# Nanobody substitutions against an HTH luxR-type domain-containing protein

The target, from unclassified Chloroflexota: MSIWHTFQKFFRPETTPVSQRSFALEGDLLVSLEQLARYRGSTPRKVAADLLERELQLVEVERETWEKWQSLTEREQQVAALICLQYRTHQIATRLQIAPETVRSHVHNILHKMDLPNRIALRQLLTGWDFSSWA

The starting nanobody, numbered sequentially along its chain: QVQLVESGGGLVQAGGSLRLSCAASGFPVSTAYLAWYRQAPGKEREWVAAIDPYEGSTRYADSVKGRFTISRDNAKNTVYLQMNSLKPEDTAVYYCNVTRREEDGIIKDYWGQGTQVTVSA

Co-folded model of the target and the binder:
Amino acid sequence: MSIWHTFQKFFRPETTPVSQRSFALEGDLLVSLEQLARYRGSTPRKVAADLLERELQLVEVERETWEKWQSLTEREQQVAALICLQYRTHQIATRLQIAPETVRSHVHNILHKMDLPNRIALRQLLTGWDFSSWA
Amino acid sequence: QVQLVESGGGLVQAGGSLRLSCAASGFPVSTAYLAWYRQAPGKEREWVAAIDPYEGSTRYADSVKGRFTISRDNAKNTVYLQMNSLKPEDTAVYYCNVTRREEDGIIKDYWGQGTQVTVSA
């Protein structure tokens, strides 16, 4: 079962007139939440809700990132990985044995397909992706 | 060791059907972003269909929507591409792909050997 589907159920009413559903937290997790809530001047319930909302947003962003990645051609994926490894256009061209003009065309298509303004944004989007094996 | 092995390609008449299989080893298919790509002669390898981990939500390229269905069998650790209403434009080598974050955090890209699909007019 996908963690995303589970979290979507949490935020959607199933059978009640109120637009919410709840579940209980126990043990060490509850203690940790109480400690964090005290540190933030908040309640365990609000802290838990904020953390879950943040994680759900991150899951959705990651899913969208994978979708955009998969829309790239194989060559575009290779170029994007090397950009994330901070290769410059000429280094990419040499590494992939293609013309620098072809690299620039791939970069344009990558940024368009991923809806990104520039290479810096691409590196930021893929910050958690370790492409060291693509060098 | 991660391996992907495609099978089920062949020659088929336009309007016909084929089912491709991708047998995976070294990881559970239920935990991975698996996809089918295809490469027609003289073209880049392009995305066709994808299946998400766990829930198994599916996505398709516009050119195949309504005709192709991606699915998986977690017990057999296999991903399928059911191709219906085939057109000559679907002629290509079809590849199974997984891109995964390995236990050491490294993003690694795996491809099968490919299976040829030829659709005659």

All structures and effects described here are computed predictions, unverified by experiment.

## CDR1 and CDR2

Problem. The binder's Tyr33, in CDR1, rests against the target's Trp66. Does Tyr33 to Leu improve predicted binding?

Solution. No, it makes predicted binding far worse, leaving no reliable pose. Leucine is hydrophobic but probably cannot replace a flat aromatic ring against tryptophan.

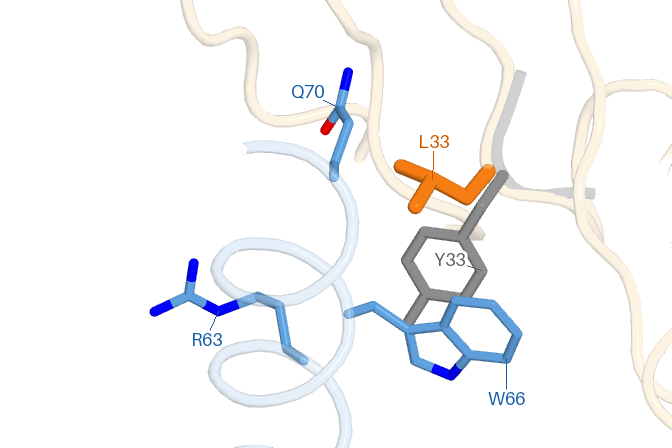
Tyr33 to Leu near target Arg63, Trp66 and Gln70, with the old side chain gray, the new orange and target residues blue. The close-ups each come from a single predicted structure, whose polar contacts are dashed; a bond that most other predictions lack is treated as absent in the text.

Problem. Glu55, in CDR2, touches the target's His5. Can you tell whether Glu55 to Tyr compromises predicted binding?

Solution. It doesn't; it strengthens it, and this variant becomes the incumbent. Tyr55 lies against target Arg63, while the binder's Tyr54 gains contact with target Val59 and Arg63. Aromatic rings pair well with arginine's flat, charged tip, which may explain the gain.

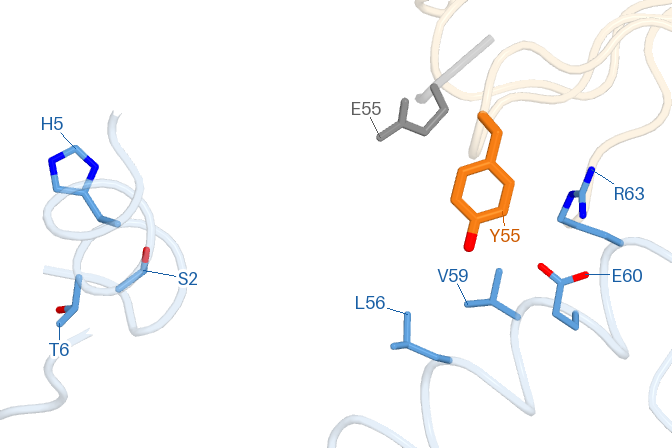
Glu55 to Tyr near target His5, Val59, Glu60 and Arg63.

Problem. Judge Tyr33 to Thr, at the contact with target Trp66: does predicted binding drop?

Solution. Yes, steeply, and no dependable pose emerges. Threonine keeps a hydroxyl but probably lacks the ring's reach and surface.

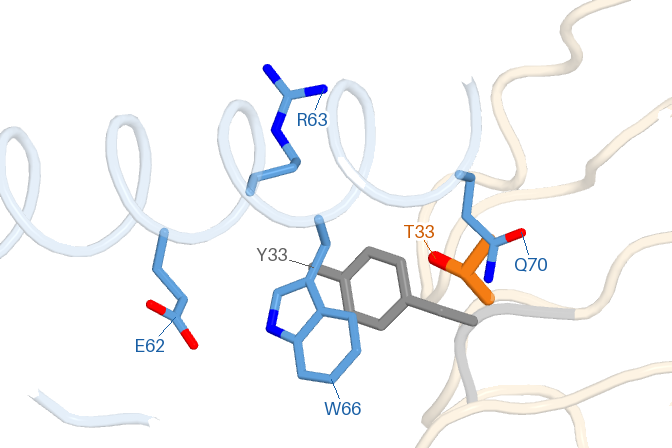
Tyr33 to Thr near target Glu62, Arg63, Trp66 and Gln70.

## Charged and aromatic loop positions

Problem. Arg101, in CDR3, only grazes the target's Gly128 and Trp129. What is the verdict on Arg101 to Phe: tighter, looser or the same predicted binding?

Solution. Much looser, with no trustworthy pose. Such light contacts do not explain the loss. Arg101 forms a salt bridge with target Glu62 in the starting design, so its charge may matter.

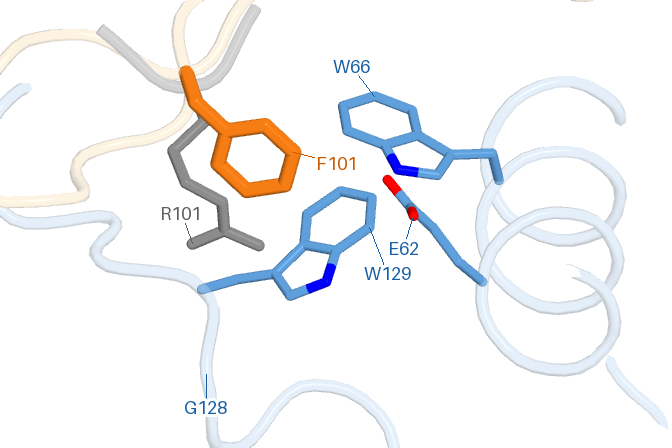
Arg101 to Phe, overlaid on the incumbent's pose, near target Glu62, Gly128 and Trp129.

Problem. Arg59, in CDR2, lies against target Glu67, forms a salt bridge with it and hydrogen-bonds to target Gln70. Does Arg59 to Tyr improve predicted binding?

Solution. No, it makes it far worse, and the placement becomes uncertain. Neutral tyrosine cannot form the salt bridge, a likely cause.

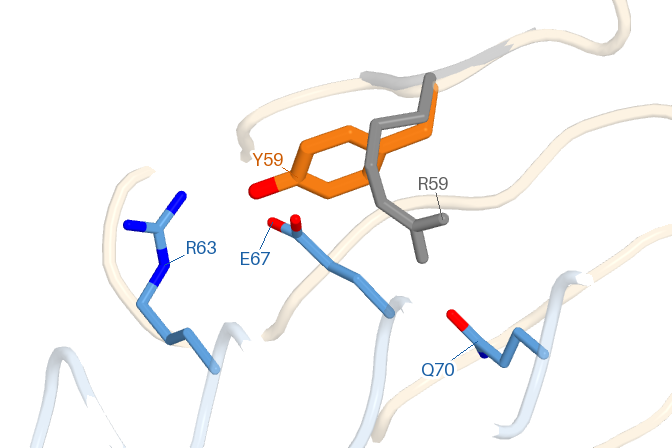
Arg59 to Tyr, overlaid on the incumbent's pose, near target Glu67 and Gln70.

Problem. Asp52, in CDR2, forms a salt bridge with target Arg63. Can you tell whether Asp52 to Glu compromises predicted binding?

Solution. Yes, severely; no convincing pose remains. The charge is unchanged, so the longer side chain probably fits poorly.

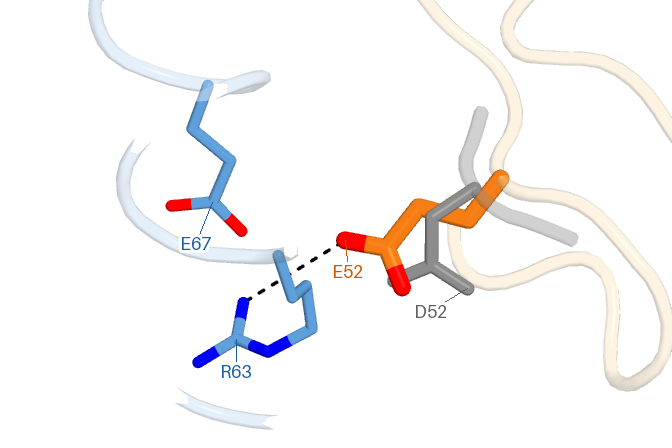
Asp52 to Glu near target Arg63 and Glu67.

Problem. Tyr54, in CDR2, touches target Val59 and Arg63 and hydrogen-bonds to Glu62. Asp109, in CDR3, touches target Trp134. Judge Tyr54 to Ile with Asp109 to Val: does predicted binding drop?

Solution. No, it climbs, and both substitutions enter the incumbent. Ile54 meets target Val59, and Val109 meets target Trp129. The binder's Asp52 trades its salt bridge for packing against target Arg63 and Trp66. Both new side chains plausibly suit their hydrophobic partners, but neither can take sole credit.

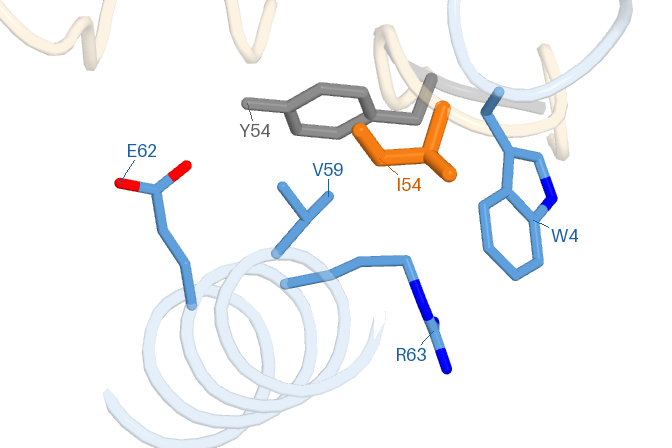
Tyr54 to Ile near target Val59, Glu62 and Arg63.

## CDR2 and its surroundings

Problem. Pro53, in CDR2, has no lasting target contact. What is the verdict on Pro53 to Arg: tighter, looser or the same predicted binding?

Solution. About the same, so Pro53 stays. Arg53 gains a salt bridge with target Glu62, but the cost of shedding water or losing proline's rigidity may offset it.

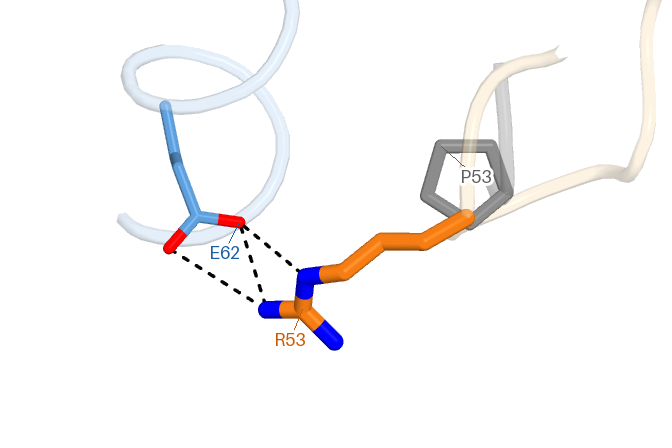
Pro53 to Arg near target Glu62.

Problem. Ile54 touches target Val59, and Val109 touches target Trp129. Does Ile54 to Tyr with Val109 to Ala improve predicted binding?

Solution. No, it is roughly neutral, and the incumbent stands. Tyr54 reaches target Val59 and Arg63, and Ala109 meets target Trp134. The pose shifts, with the binder's Tyr33 leaving target Glu62 and making a backbone hydrogen bond with Gln70. Since tyrosine serves here, the earlier gain may owe more to removing Asp109.

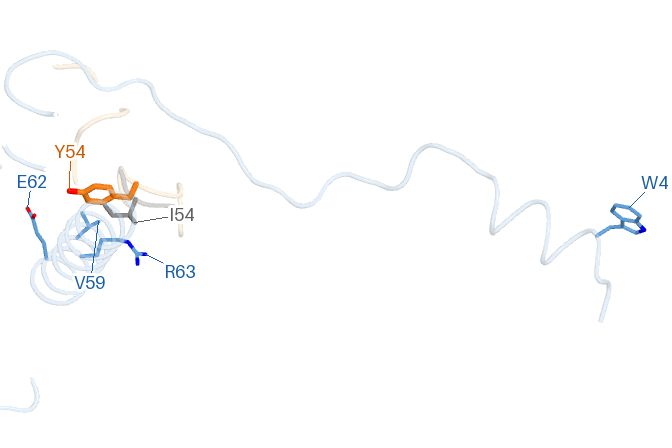
Ile54 to Tyr near target Val59, Glu62 and Arg63.

Problem. Ala35, in CDR1, just brushes target Gln70. Can you tell whether Ala35 to Tyr compromises predicted binding?

Solution. Yes, badly, and no reliable pose is found. There is probably too little room for a ring.

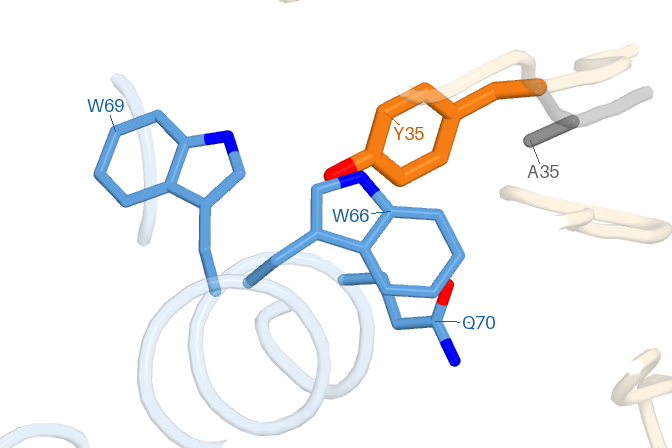
Ala35 to Tyr near target Trp66, Trp69 and Gln70.

Problem. Asp52 rests against target Arg63 and Trp66, while Arg59 holds target Glu67 and Gln70. Judge Asp52 to Gln with Arg59 to Ala: does predicted binding drop?

Solution. Yes, sharply. Gln52 touches target Arg63 and hydrogen-bonds to Glu67, but Ala59 makes no stable contact. The binder's Tyr33 also loses its hydrogen bond to target Glu62. Lengthening position 52 and removing the charge at 59 could each contribute, as the single substitutions suggest.

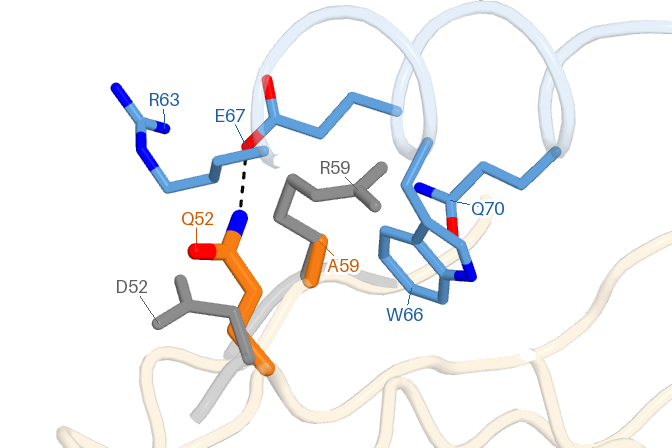
Asp52 to Gln and Arg59 to Ala near target Arg63, Trp66, Glu67 and Gln70.

Problem. Ala50, in CDR2, sits against target Trp66. What is the verdict on Ala50 to Thr: tighter, looser or the same predicted binding?

Solution. Looser. Thr50 still touches Trp66, but the binder loses contacts from Tyr33 to target Glu62, Asp52 to target Arg63, and Glu44 to the backbone of target Glu74. The branched side chain may nudge the surfaces apart.

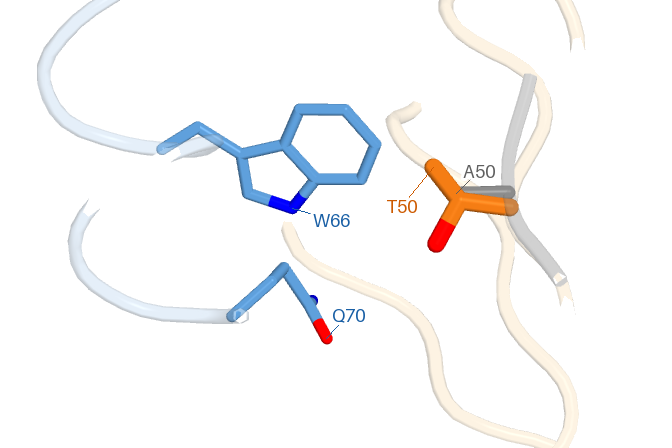
Ala50 to Thr near target Trp66 and Gln70.

## The loops around target Val59, Glu62 and Trp66

Problem. Tyr33 hydrogen-bonds to target Glu62 and lies against Glu62, Arg63 and Trp66. Ile107, in CDR3, touches target Glu62 and Trp129 and pairs backbones with Gly128 and Asp130. Does Tyr33 to Asp with Ile107 to Tyr improve predicted binding?

Solution. No, it makes it far worse, with no credible pose. Asp33 removes the ring and brings negative charge near target Glu62. That could suffice, so the effect of Tyr107 remains unknown.

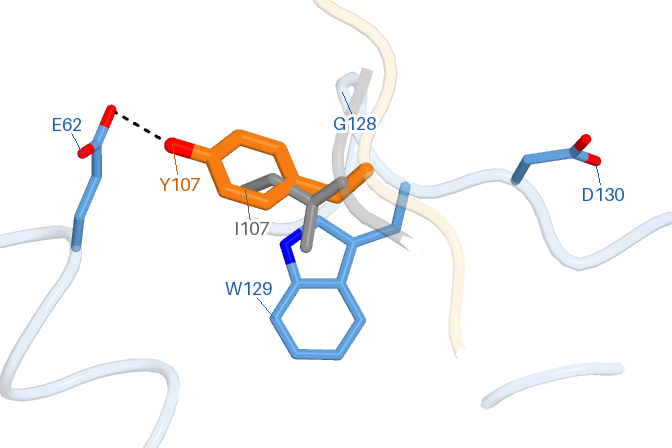
Ile107 to Tyr near target Glu62, Gly128, Trp129 and Asp130.

Problem. Ile54 touches target Val59. Can you tell whether Ile54 to Thr compromises predicted binding?

Solution. No, it remains about intact, and the incumbent keeps Ile54. Thr54 also touches Val59, suggesting that a small branched side chain is enough.

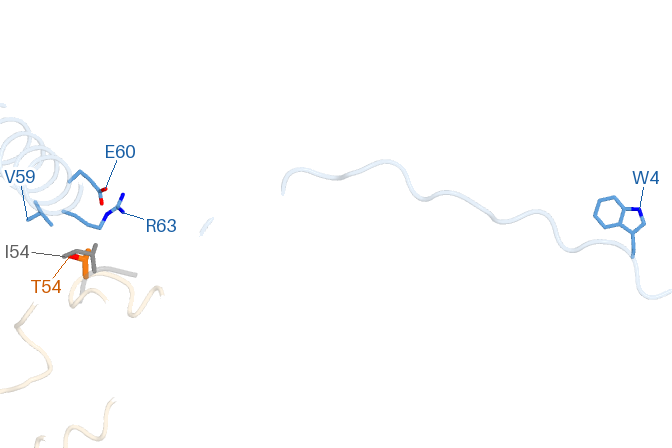
Ile54 to Thr near target Val59, Glu60 and Arg63.

Problem. Tyr33 spans target Glu62, Arg63 and Trp66. Judge Tyr33 to His: does predicted binding drop?

Solution. Yes, though less than with leucine or threonine. His33 keeps only the Trp66 contact, which the binder's Asp52 loses. A smaller ring seems to preserve some packing without reaching target Glu62.

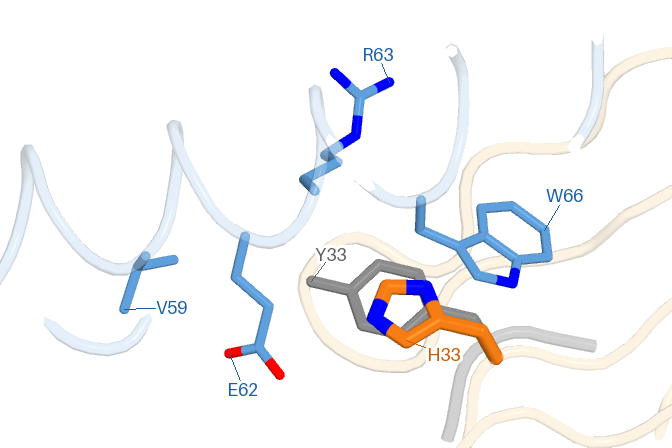
Tyr33 to His near target Glu62, Arg63 and Trp66.

Problem. Thr99, in CDR3, touches target Trp66 and Trp129. What is the verdict on Thr99 to Trp: tighter, looser or the same predicted binding?

Solution. Tighter, and this variant becomes the incumbent. Trp99 nestles among target Trp66, Trp69, Trp129, Phe131 and Trp134, while the binder's Val109 loses contact with Trp129. The large indole probably fills an aromatic hollow that threonine leaves partly empty.

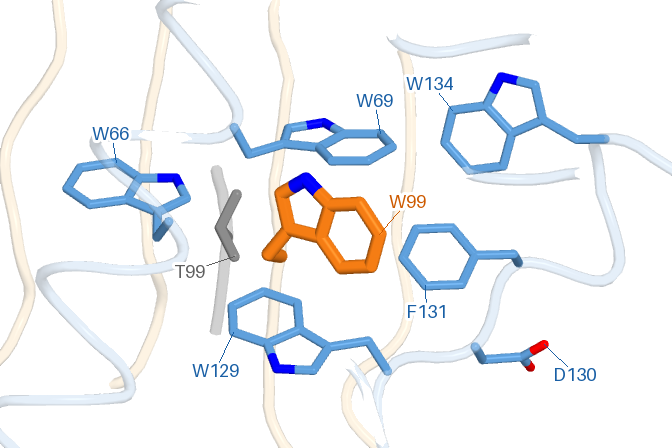
Thr99 to Trp near target Trp66, Trp69, Trp129, Phe131 and Trp134.

## The whole interface

The best design carries Tyr54 to Ile, Glu55 to Tyr, Thr99 to Trp and Asp109 to Val. It has a confidently modelled interface and is predicted to bind far better than the start.

Its sequence: QVQLVESGGGLVQAGGSLRLSCAASGFPVSTAYLAWYRQAPGKEREWVAAIDPIYGSTRYADSVKGRFTISRDNAKNTVYLQMNSLKPEDTAVYYCNVWRREEDGIIKVYWGQGTQVTVSA

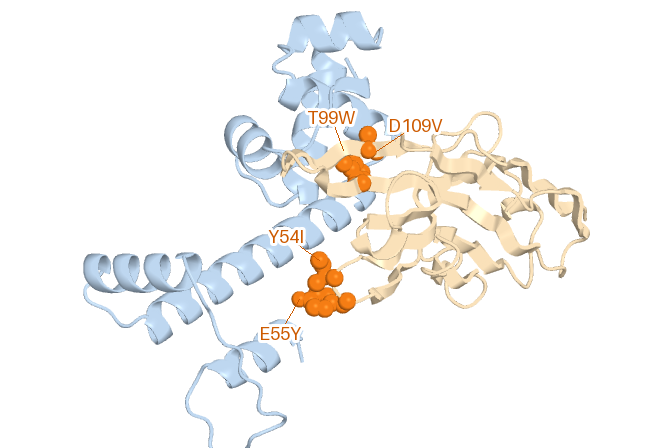
The final complex, with the target pale blue, the binder pale orange and substituted side chains as orange spheres.

The predictions favor aromatic side chains at three binder positions: Trp99 in the target's aromatic cluster, Tyr33 across target Glu62, Arg63 and Trp66, and Tyr55 against target Arg63 and Glu60. They also favor Arg59 and Arg101, opposite target Glu67 and Glu62 respectively, and a small nonpolar residue at 109, near target Trp134. Binder position 54 tolerates several side chains.

Ile107's backbone pairing with target Gly128 and Asp130 also supports the modelled interface, as do framework residues Tyr37, Glu44, Arg45 and Trp47 along target Gln70 to Gln77, although none is tested alone.

The predictions argue against enlarging the binder's Ala35, Ala50 or Asp52, shrinking Tyr33, or replacing Arg59 or Arg101 with neutral residues.